# A minibinder for a glutamate synthase C-terminal domain protein

The target is a Pseudomonadota protein containing a glutamate synthase alpha subunit C-terminal domain. Its binding site consists mostly of loops, with a helical stretch alongside.

Target sequence: MNRLEIQVADHPLRECNQAIRTGIESGRPVTVTDTRSRHNLGIGLPAGAEVHFEGSVGYYCGGLNNGAHITISRNAGWAAGEAMASGEITINGYAGMSLGASMRGGLIHVKGDAGPRCGVSMKGGDIIVEGKIGYLSGFMAHAGRIIALGGAGEACADSLWGGEVWVAGPSNP

Starting binder, 69 residues: GLDKEALVNAQDDEKIKEALQITFDVVEIAFDNGVKLDDDDIYDMFLRALTDELGSEEKARKVLNEYEN

Predicted structure:
């Protein structure tokens, strides 16, 4: 497989996101390196895209995902996968606050912990966290599932209108 | 819809301003990618970002509504 490599470094993010789009349009899987926890990488990616982020990413990685298969080798900041419609995001490290906020479908899989407000206002899809989810996860969710294998913080599933929150290990009300 | 530039420019708190700027930039990138966002979608994105910073959805809505046309 001949992957396209795109280095973020200090390059303008608009150029980085354009390069990712160009690689996807050519039908090649994309590897994004030297990510430096920069925000807004991988926004609005389409079905058929395969993008691997080698490093940690900041806010919004995989936001508005519309069918792409996204992997992140380390950590993600806040709002990863916010408003995802379909596709898959795998985070091998931890995720920050508001993971999958307003998600409508697809799968977000975190190998580490997720922060507070995981799945807030979720409308569908699945979030699987192998570690702990933080305070107020599932708040105002309407549909979908959050599965946490390592416990939960306080007030998870507060104001749940629909969907499910499943927790193993220690949790607070 | 939301006057996003006025909202961002009016904020004195650096953390709040940064979070809203990040959200503003996401909307711009989404449009570049052909993602359709209506006024409610955009409002909800800014609401989520501002709520995370203020700790209160009620407070966040009060702020946003000052900039809604």
């Amino acid at each position: 497989m001949n992957r396209l490599e795109i280095q973020v470094a200090d390059h303008p993010l608009r150029e980085c996101n354009q390069a990712i789009r160009t690689g996807i349009e050519s039908g090649r899987p994309v590897t994004v390196t030297d990510t430096r926890s920069r925000h807004n990488l991988g926004i609005g990616l389409p079905a058929g895209a395969e993008v691997h982020f080698e490093g940690s990413v900041g806010y919004y990685c995989g936001g508005l995902n519309n069918g792409a298969h996204i992997t992140i080798s380390r950590n993600a900041g806040w709002a990863a996968g916010e408003a995802m419609a379909s596709g898959e995001i795998t985070i091998n490290g931890y995720a920050g606050m508001s993971l999958g906020a307003s998600m409508r479908g697809g799968l977000i899989h975190v190998k580490g912990d997720a922060g507070p407000r995981c799945g807030v206002s979720m409308k569908g899809g699945d979030i699987i966290v192998e570690g702990k989810i933080g305070y107020l996860s599932g708040f105002m969710a309407h549909a979908g599932r959050i599965i946490a294998l390592g416990g939960a913080g306080e007030a998870c599933a507060d104001s749940l209108w629909g969907g499910e929150v499943w927790v193993a290990g220690p949790s607070n009300p | 819809g939301l006057d996003k530039e006025a909202l961002v420019n009016a904020q004195d708190d650096e953390k709040i301003k940064e979070a809203l700027q990040i959200t503003f930039d996401v909307v711009e990138i989404a449009f570049d990618n052909g993602v359709k966002l209506d006024d409610d979608d955009i409002y909800d994105m800014f609401l989520r970002a501002l709520t995370d910073e203020l700790g209160s959805e009620e407070k966040a809505r009060k702020v946003l509504n000052e900039y809604e046309n």

The target's helical stretch supplies L13, R14, N17 and R21. Its loops offer nonpolar and aromatic side chains (I43, Y59, Y60, L64, W78) among polar and charged ones (N40, E82, S98, S102, R117, K123).

All structures and outcomes here come from computation, and none has been measured. Mutations always refer to the binder, and each mutant is made from, and compared with, the best design so far.

## Helices 2 and 3 across the site

What does T23I/A30F/D52M do? It ranks far lower and cannot be reliably placed on the target. T23 and A30 on helix 2 only graze the site beforehand, whereas D52 on helix 3 hydrogen-bonds to target S98 and forms a salt bridge with target R117. Methionine cannot replace those bonds, though the bulky F30 could also be responsible.

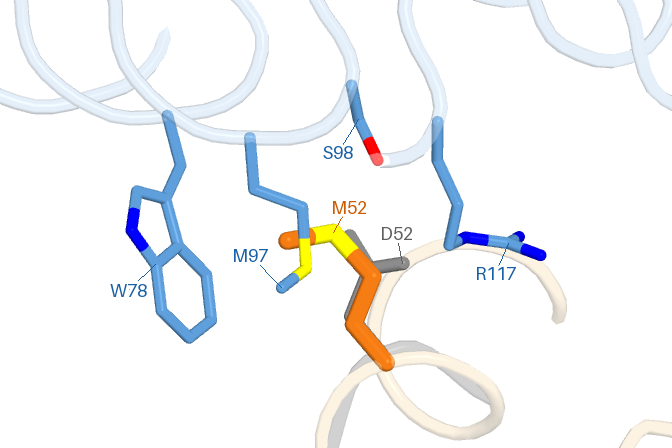
D52M, overlaid on the earlier design's pose, near target W78, M97, S98 and R117, with the old side chain gray, the new one orange and target residues blue. These views use one predicted model apiece and draw its polar contacts as dashes; the text goes by what most predictions agree on, which may be fewer bonds.

How does V26T/E53M fare? It is predicted to be harmful. V26 on helix 2 rests against target N40, I43 and Y60. Threonine, similar in size but polar, hydrogen-bonds to N40 and loses Y60. On helix 3, M53 settles against target W78, and binder E28 gains a salt bridge to target R14. The lost nonpolar contact may outweigh these gains.

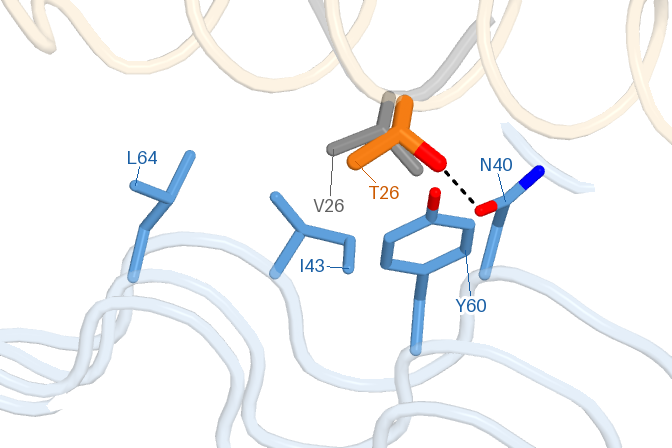
V26T among target N40, I43, Y60 and L64.

What comes of A30F/N33Q/E53Y? This mutant ranks far lower, with no dependable placement. The original N33 hydrogen-bonds to target R21 and the backbone of target I43, an arrangement that the longer glutamine may upset. Binder E53 only brushes target W78. The recurrence of A30F suggests crowding near target I43 and L64, but that mutation is not tested alone.

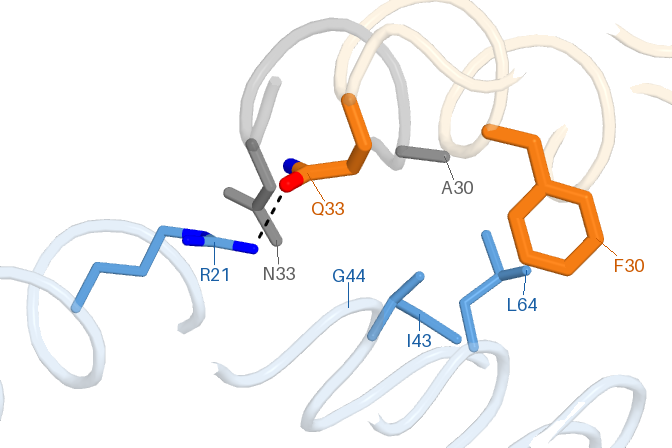
N33Q and A30F near target R21, I43, G44 and L64.

And I29N/L37I? It is predicted to be very harmful, and its position on the target is uncertain. I29 on helix 2 lies against target N17 and I43, while L37 in the following loop meets target L64. Asparagine removes hydrophobic surface and isoleucine moves a branch toward the backbone, so either could spoil the fit.

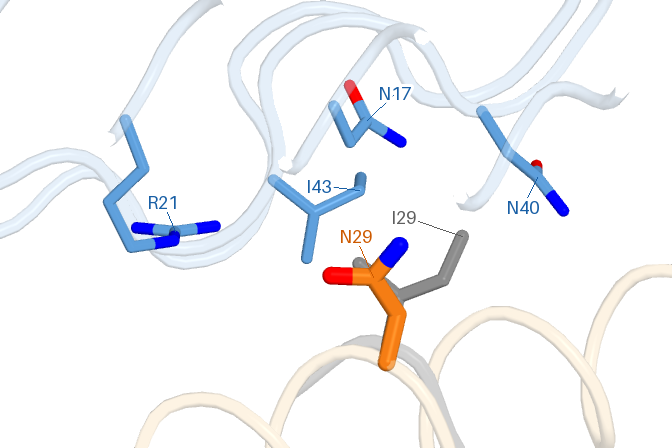
I29N beside target N17, R21, N40 and I43.

What happens with I29V/R48K? It ranks far lower, again without a trustworthy complex. Valine shortens the side chain that reaches target N17 and I43. On helix 3, R48 hydrogen-bonds to target Y60 and pairs with target E82, and lysine keeps its charge but changes its bonding geometry. Even conservative substitutions can together be costly.

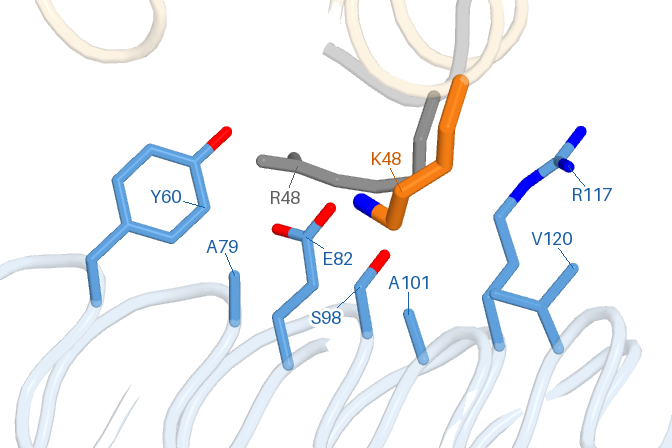
R48K with nearby target residues including Y60, E82 and A101.

## Helix 3 and the polar loops

Where does D25E/R48N/K59E rank? It ranks higher and becomes the best design so far. N48 gives up arginine's salt bridge but hydrogen-bonds to target E82, S98 and R117, so a compact amide may suit this patch of mixed charge. On helix 2, E25 reaches target L13 and hydrogen-bonds to target N40, which D25 hardly meets. Binder T23 and T51 gain contact with target Y60 and R117, respectively. Position 59 on helix 4 makes no lasting contact either way.

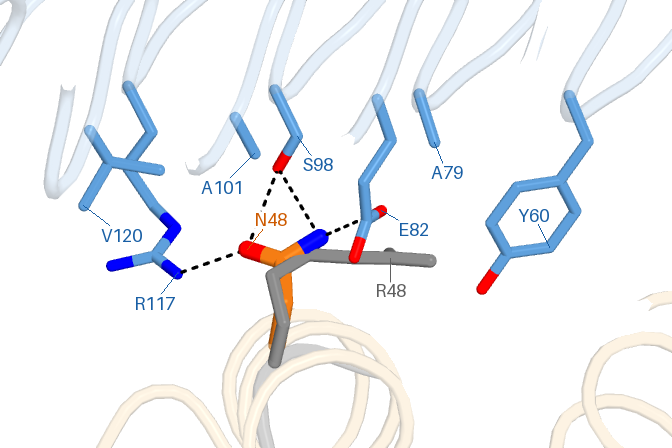
R48N with surrounding target residues including Y60, E82, S98 and R117.

What is the effect of L37V/E53R/E57R? It is predicted to be harmful. V37 still meets target L64, R53 leans on target W78, and R57 on helix 4 only skims the surface. However, binder T23 loses target Y60, and binder N48 loses its bond to target R117. Replacing acids with arginines may also be unfavorable near that positively charged target residue.

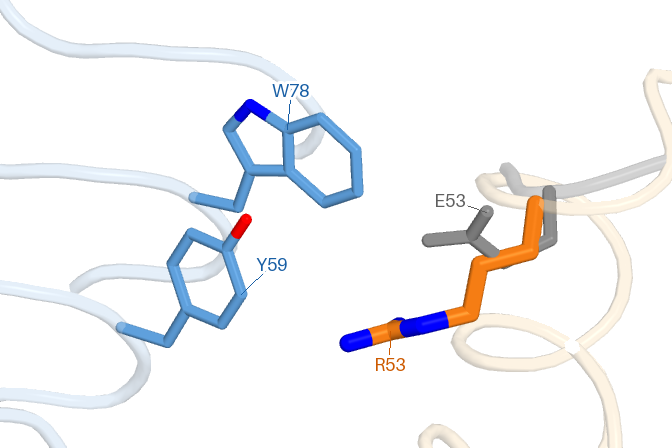
E53R beside target Y59 and W78.

How does D44E/M45L compare? It is predicted to be helpful, and both helix 3 mutations are kept. E44 retains the salt bridge to target K123 and, with its extra length, hydrogen-bonds to target S102. L45 sits against target E82, whereas methionine touches target Y60 and L64. Binder N48 also swaps its bond to target R117 for one to S102. The bonding around this serine may explain the gain.

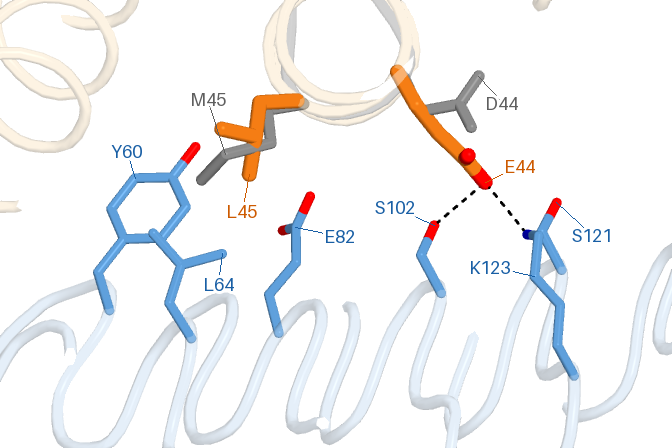
D44E and M45L near target Y60, L64, E82, S102 and K123.

What about D52E/E57R? The mutant ranks lower. E52 preserves the bonds to target S98 and R117 but loses target M97, and R57 remains marginal. Binder T23 and T51 also slip away from target Y60 and R117. A longer acid may nudge the binder out of position, although E57R, present in another lower-ranking mutant, could contribute.

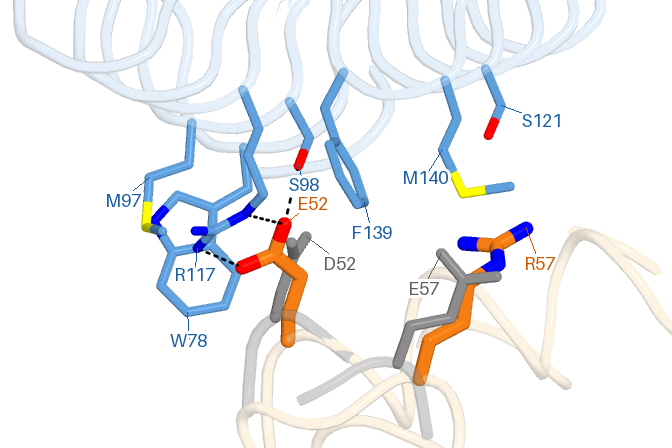
D52E and E57R with target residues including W78, M97, S98, R117 and F139.

## Helix 2 and the charged edges of the site

What does A19M/I29L/N33A bring? It ranks higher, and all its mutations are carried forward. M19 reaches target Y59, Y60 and W78, where alanine has no stable contact, and flexible methionine generally suits aromatic rings. L29 keeps target N17 and I43 while exchanging L13 for R14 and N40. A33 gives up asparagine's hydrogen bonds and nestles against target R21 and G44. Better packing along helix 2 is a plausible cause, but the credit cannot be divided.

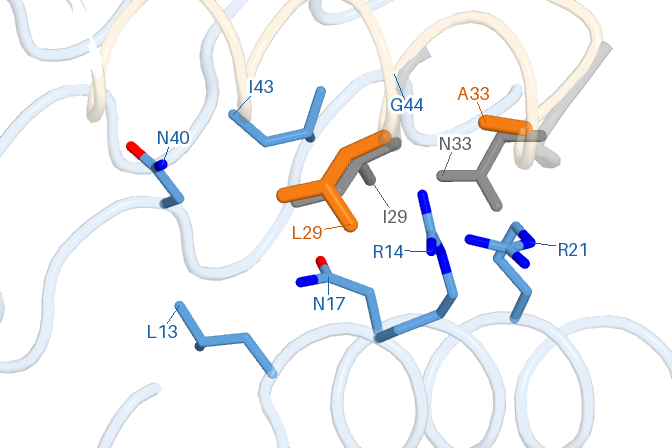
I29L and N33A facing target R14, N17, R21, N40, I43 and G44.

How does A10S/D32E/E53M turn out? It is predicted to be harmless, ranking about the same, and is not kept. Position 10 on helix 1 stays out of the interface. E32 preserves aspartate's salt bridge to target R14, and M53 contacts target W78 as glutamate does. This tolerance of E53M points to V26T as the likelier problem in the earlier pairing.

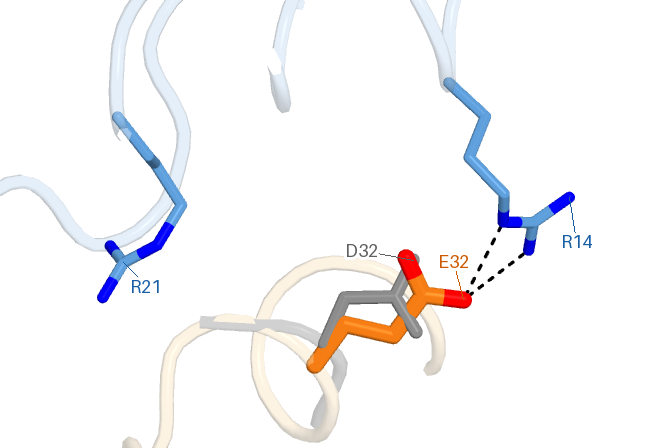
D32E next to target R14 and R21.

What follows from E25L/V26Q/A30M? It ranks far lower. L25 stays against target L13 but loses the hydrogen bond to target N40. Q26 puts a larger, polar group against target I43 and Y60, and M30 extends to target L64. Binder M19 loses target Y60, suggesting that the added bulk disturbs the seating of helix 2.

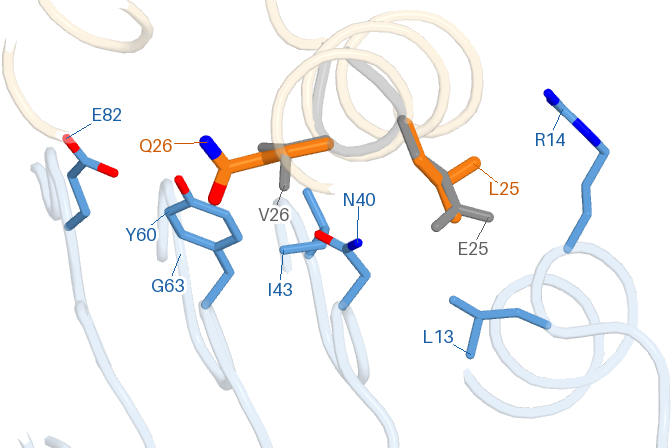
V26Q and E25L among target residues including L13, N40, I43 and Y60.

Where does E25R/D32L/T51G land? It is predicted to be very harmful. R25 loses the hydrogen bond to target N40, L32 cannot form the salt bridge to target R14, and G51 has no side chain to rest on target R117. Removing acids while adding a positive charge near R14 may compound these losses.

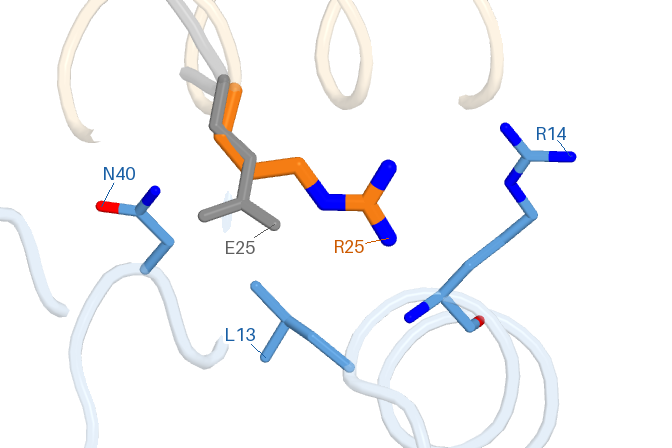
E25R near target L13, R14 and N40.

How does D32N/A33L/E44I do? This mutant ranks far lower. Neutral N32 scarcely reaches target R14, and I44 forfeits the bonds to target S102 and K123. The larger L33 keeps target R21 but loses target G44. The missing salt bridges on both binder helices are a likely cause.

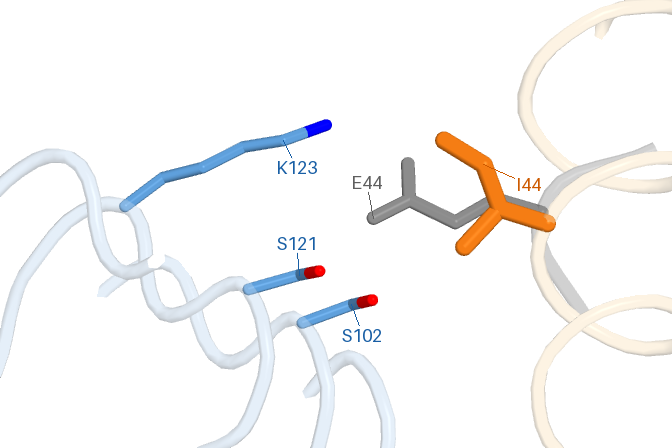
E44I beside target S102, S121 and K123.

What results from E25N/E28G/D41M? It is predicted to be harmless, and the best design so far is unchanged. Binder positions 28 and 41 have little or no target contact before or after. N25 largely withdraws from target L13 and N40, which suggests that glutamate's hydrogen bond there is dispensable.

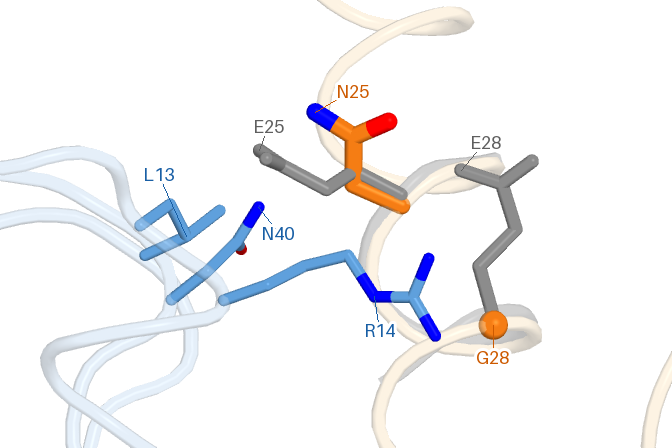
E25N and E28G near target L13, R14 and N40.

And L29D/D32Y/E44Y? It ranks lower. D29 retains only the contact with target I43, setting a charge against a hydrophobic side chain. Y32 touches target R14 without a salt bridge, and Y44 loses the bonds to target S102 and K123. The contacts do not explain why this costs less than D32N/A33L/E44I.

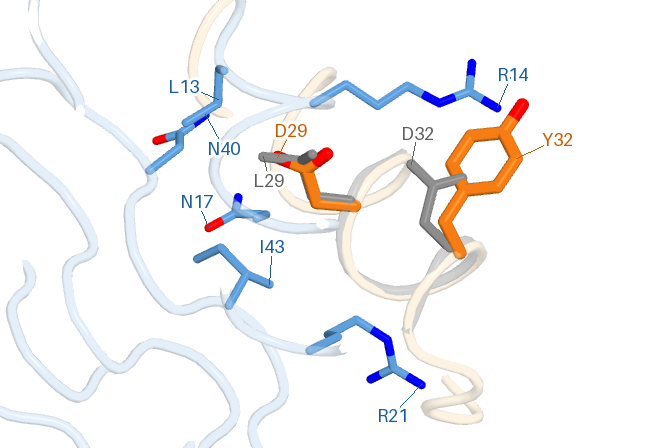
L29D and D32Y facing target L13, R14, N17, R21, N40 and I43.

## The whole interface

The best design overall carries A19M/D25E/I29L/N33A/D44E/M45L/R48N/K59E. It ranks far higher than the start, and its interface is predicted with confidence.

Final sequence: GLDKEALVNAQDDEKIKEMLQITFEVVELAFDAGVKLDDDDIYELFLNALTDELGSEEEARKVLNEYEN

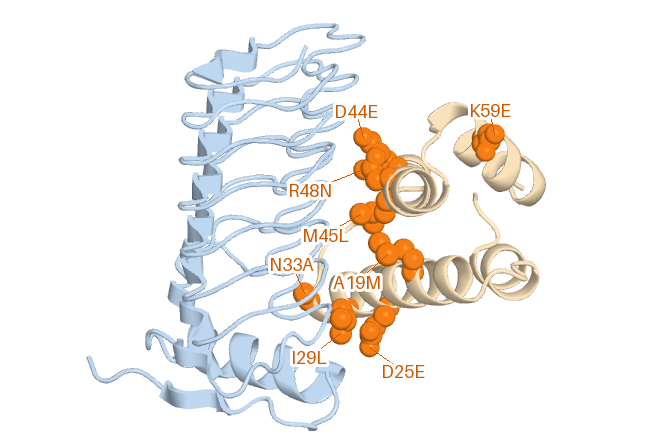
The final complex, with the target pale blue, the binder pale orange and side chains that differ from the start as orange spheres.

Because mutations come in groups, preferences at single positions are inferences. On binder helix 2, the predictions favor a hydrophobic face: M19, I22, V26 and L29, running from the target's aromatic rings to I43 and N17, with small alanines at binder positions 30 and 33. They also favor acids at binder positions 32, 44 and 52, opposite target R14, K123 and R117. Either acid appears to serve at 32, while the best design uses glutamate at 44 and aspartate at 52, along with L45 and a compact, hydrogen-bonding N48 against target E82.

The predictions argue against removing those salt bridges, placing polar groups at binder positions 26 or 29, adding bulk at 30 or 33, or introducing arginine at 25 or 57.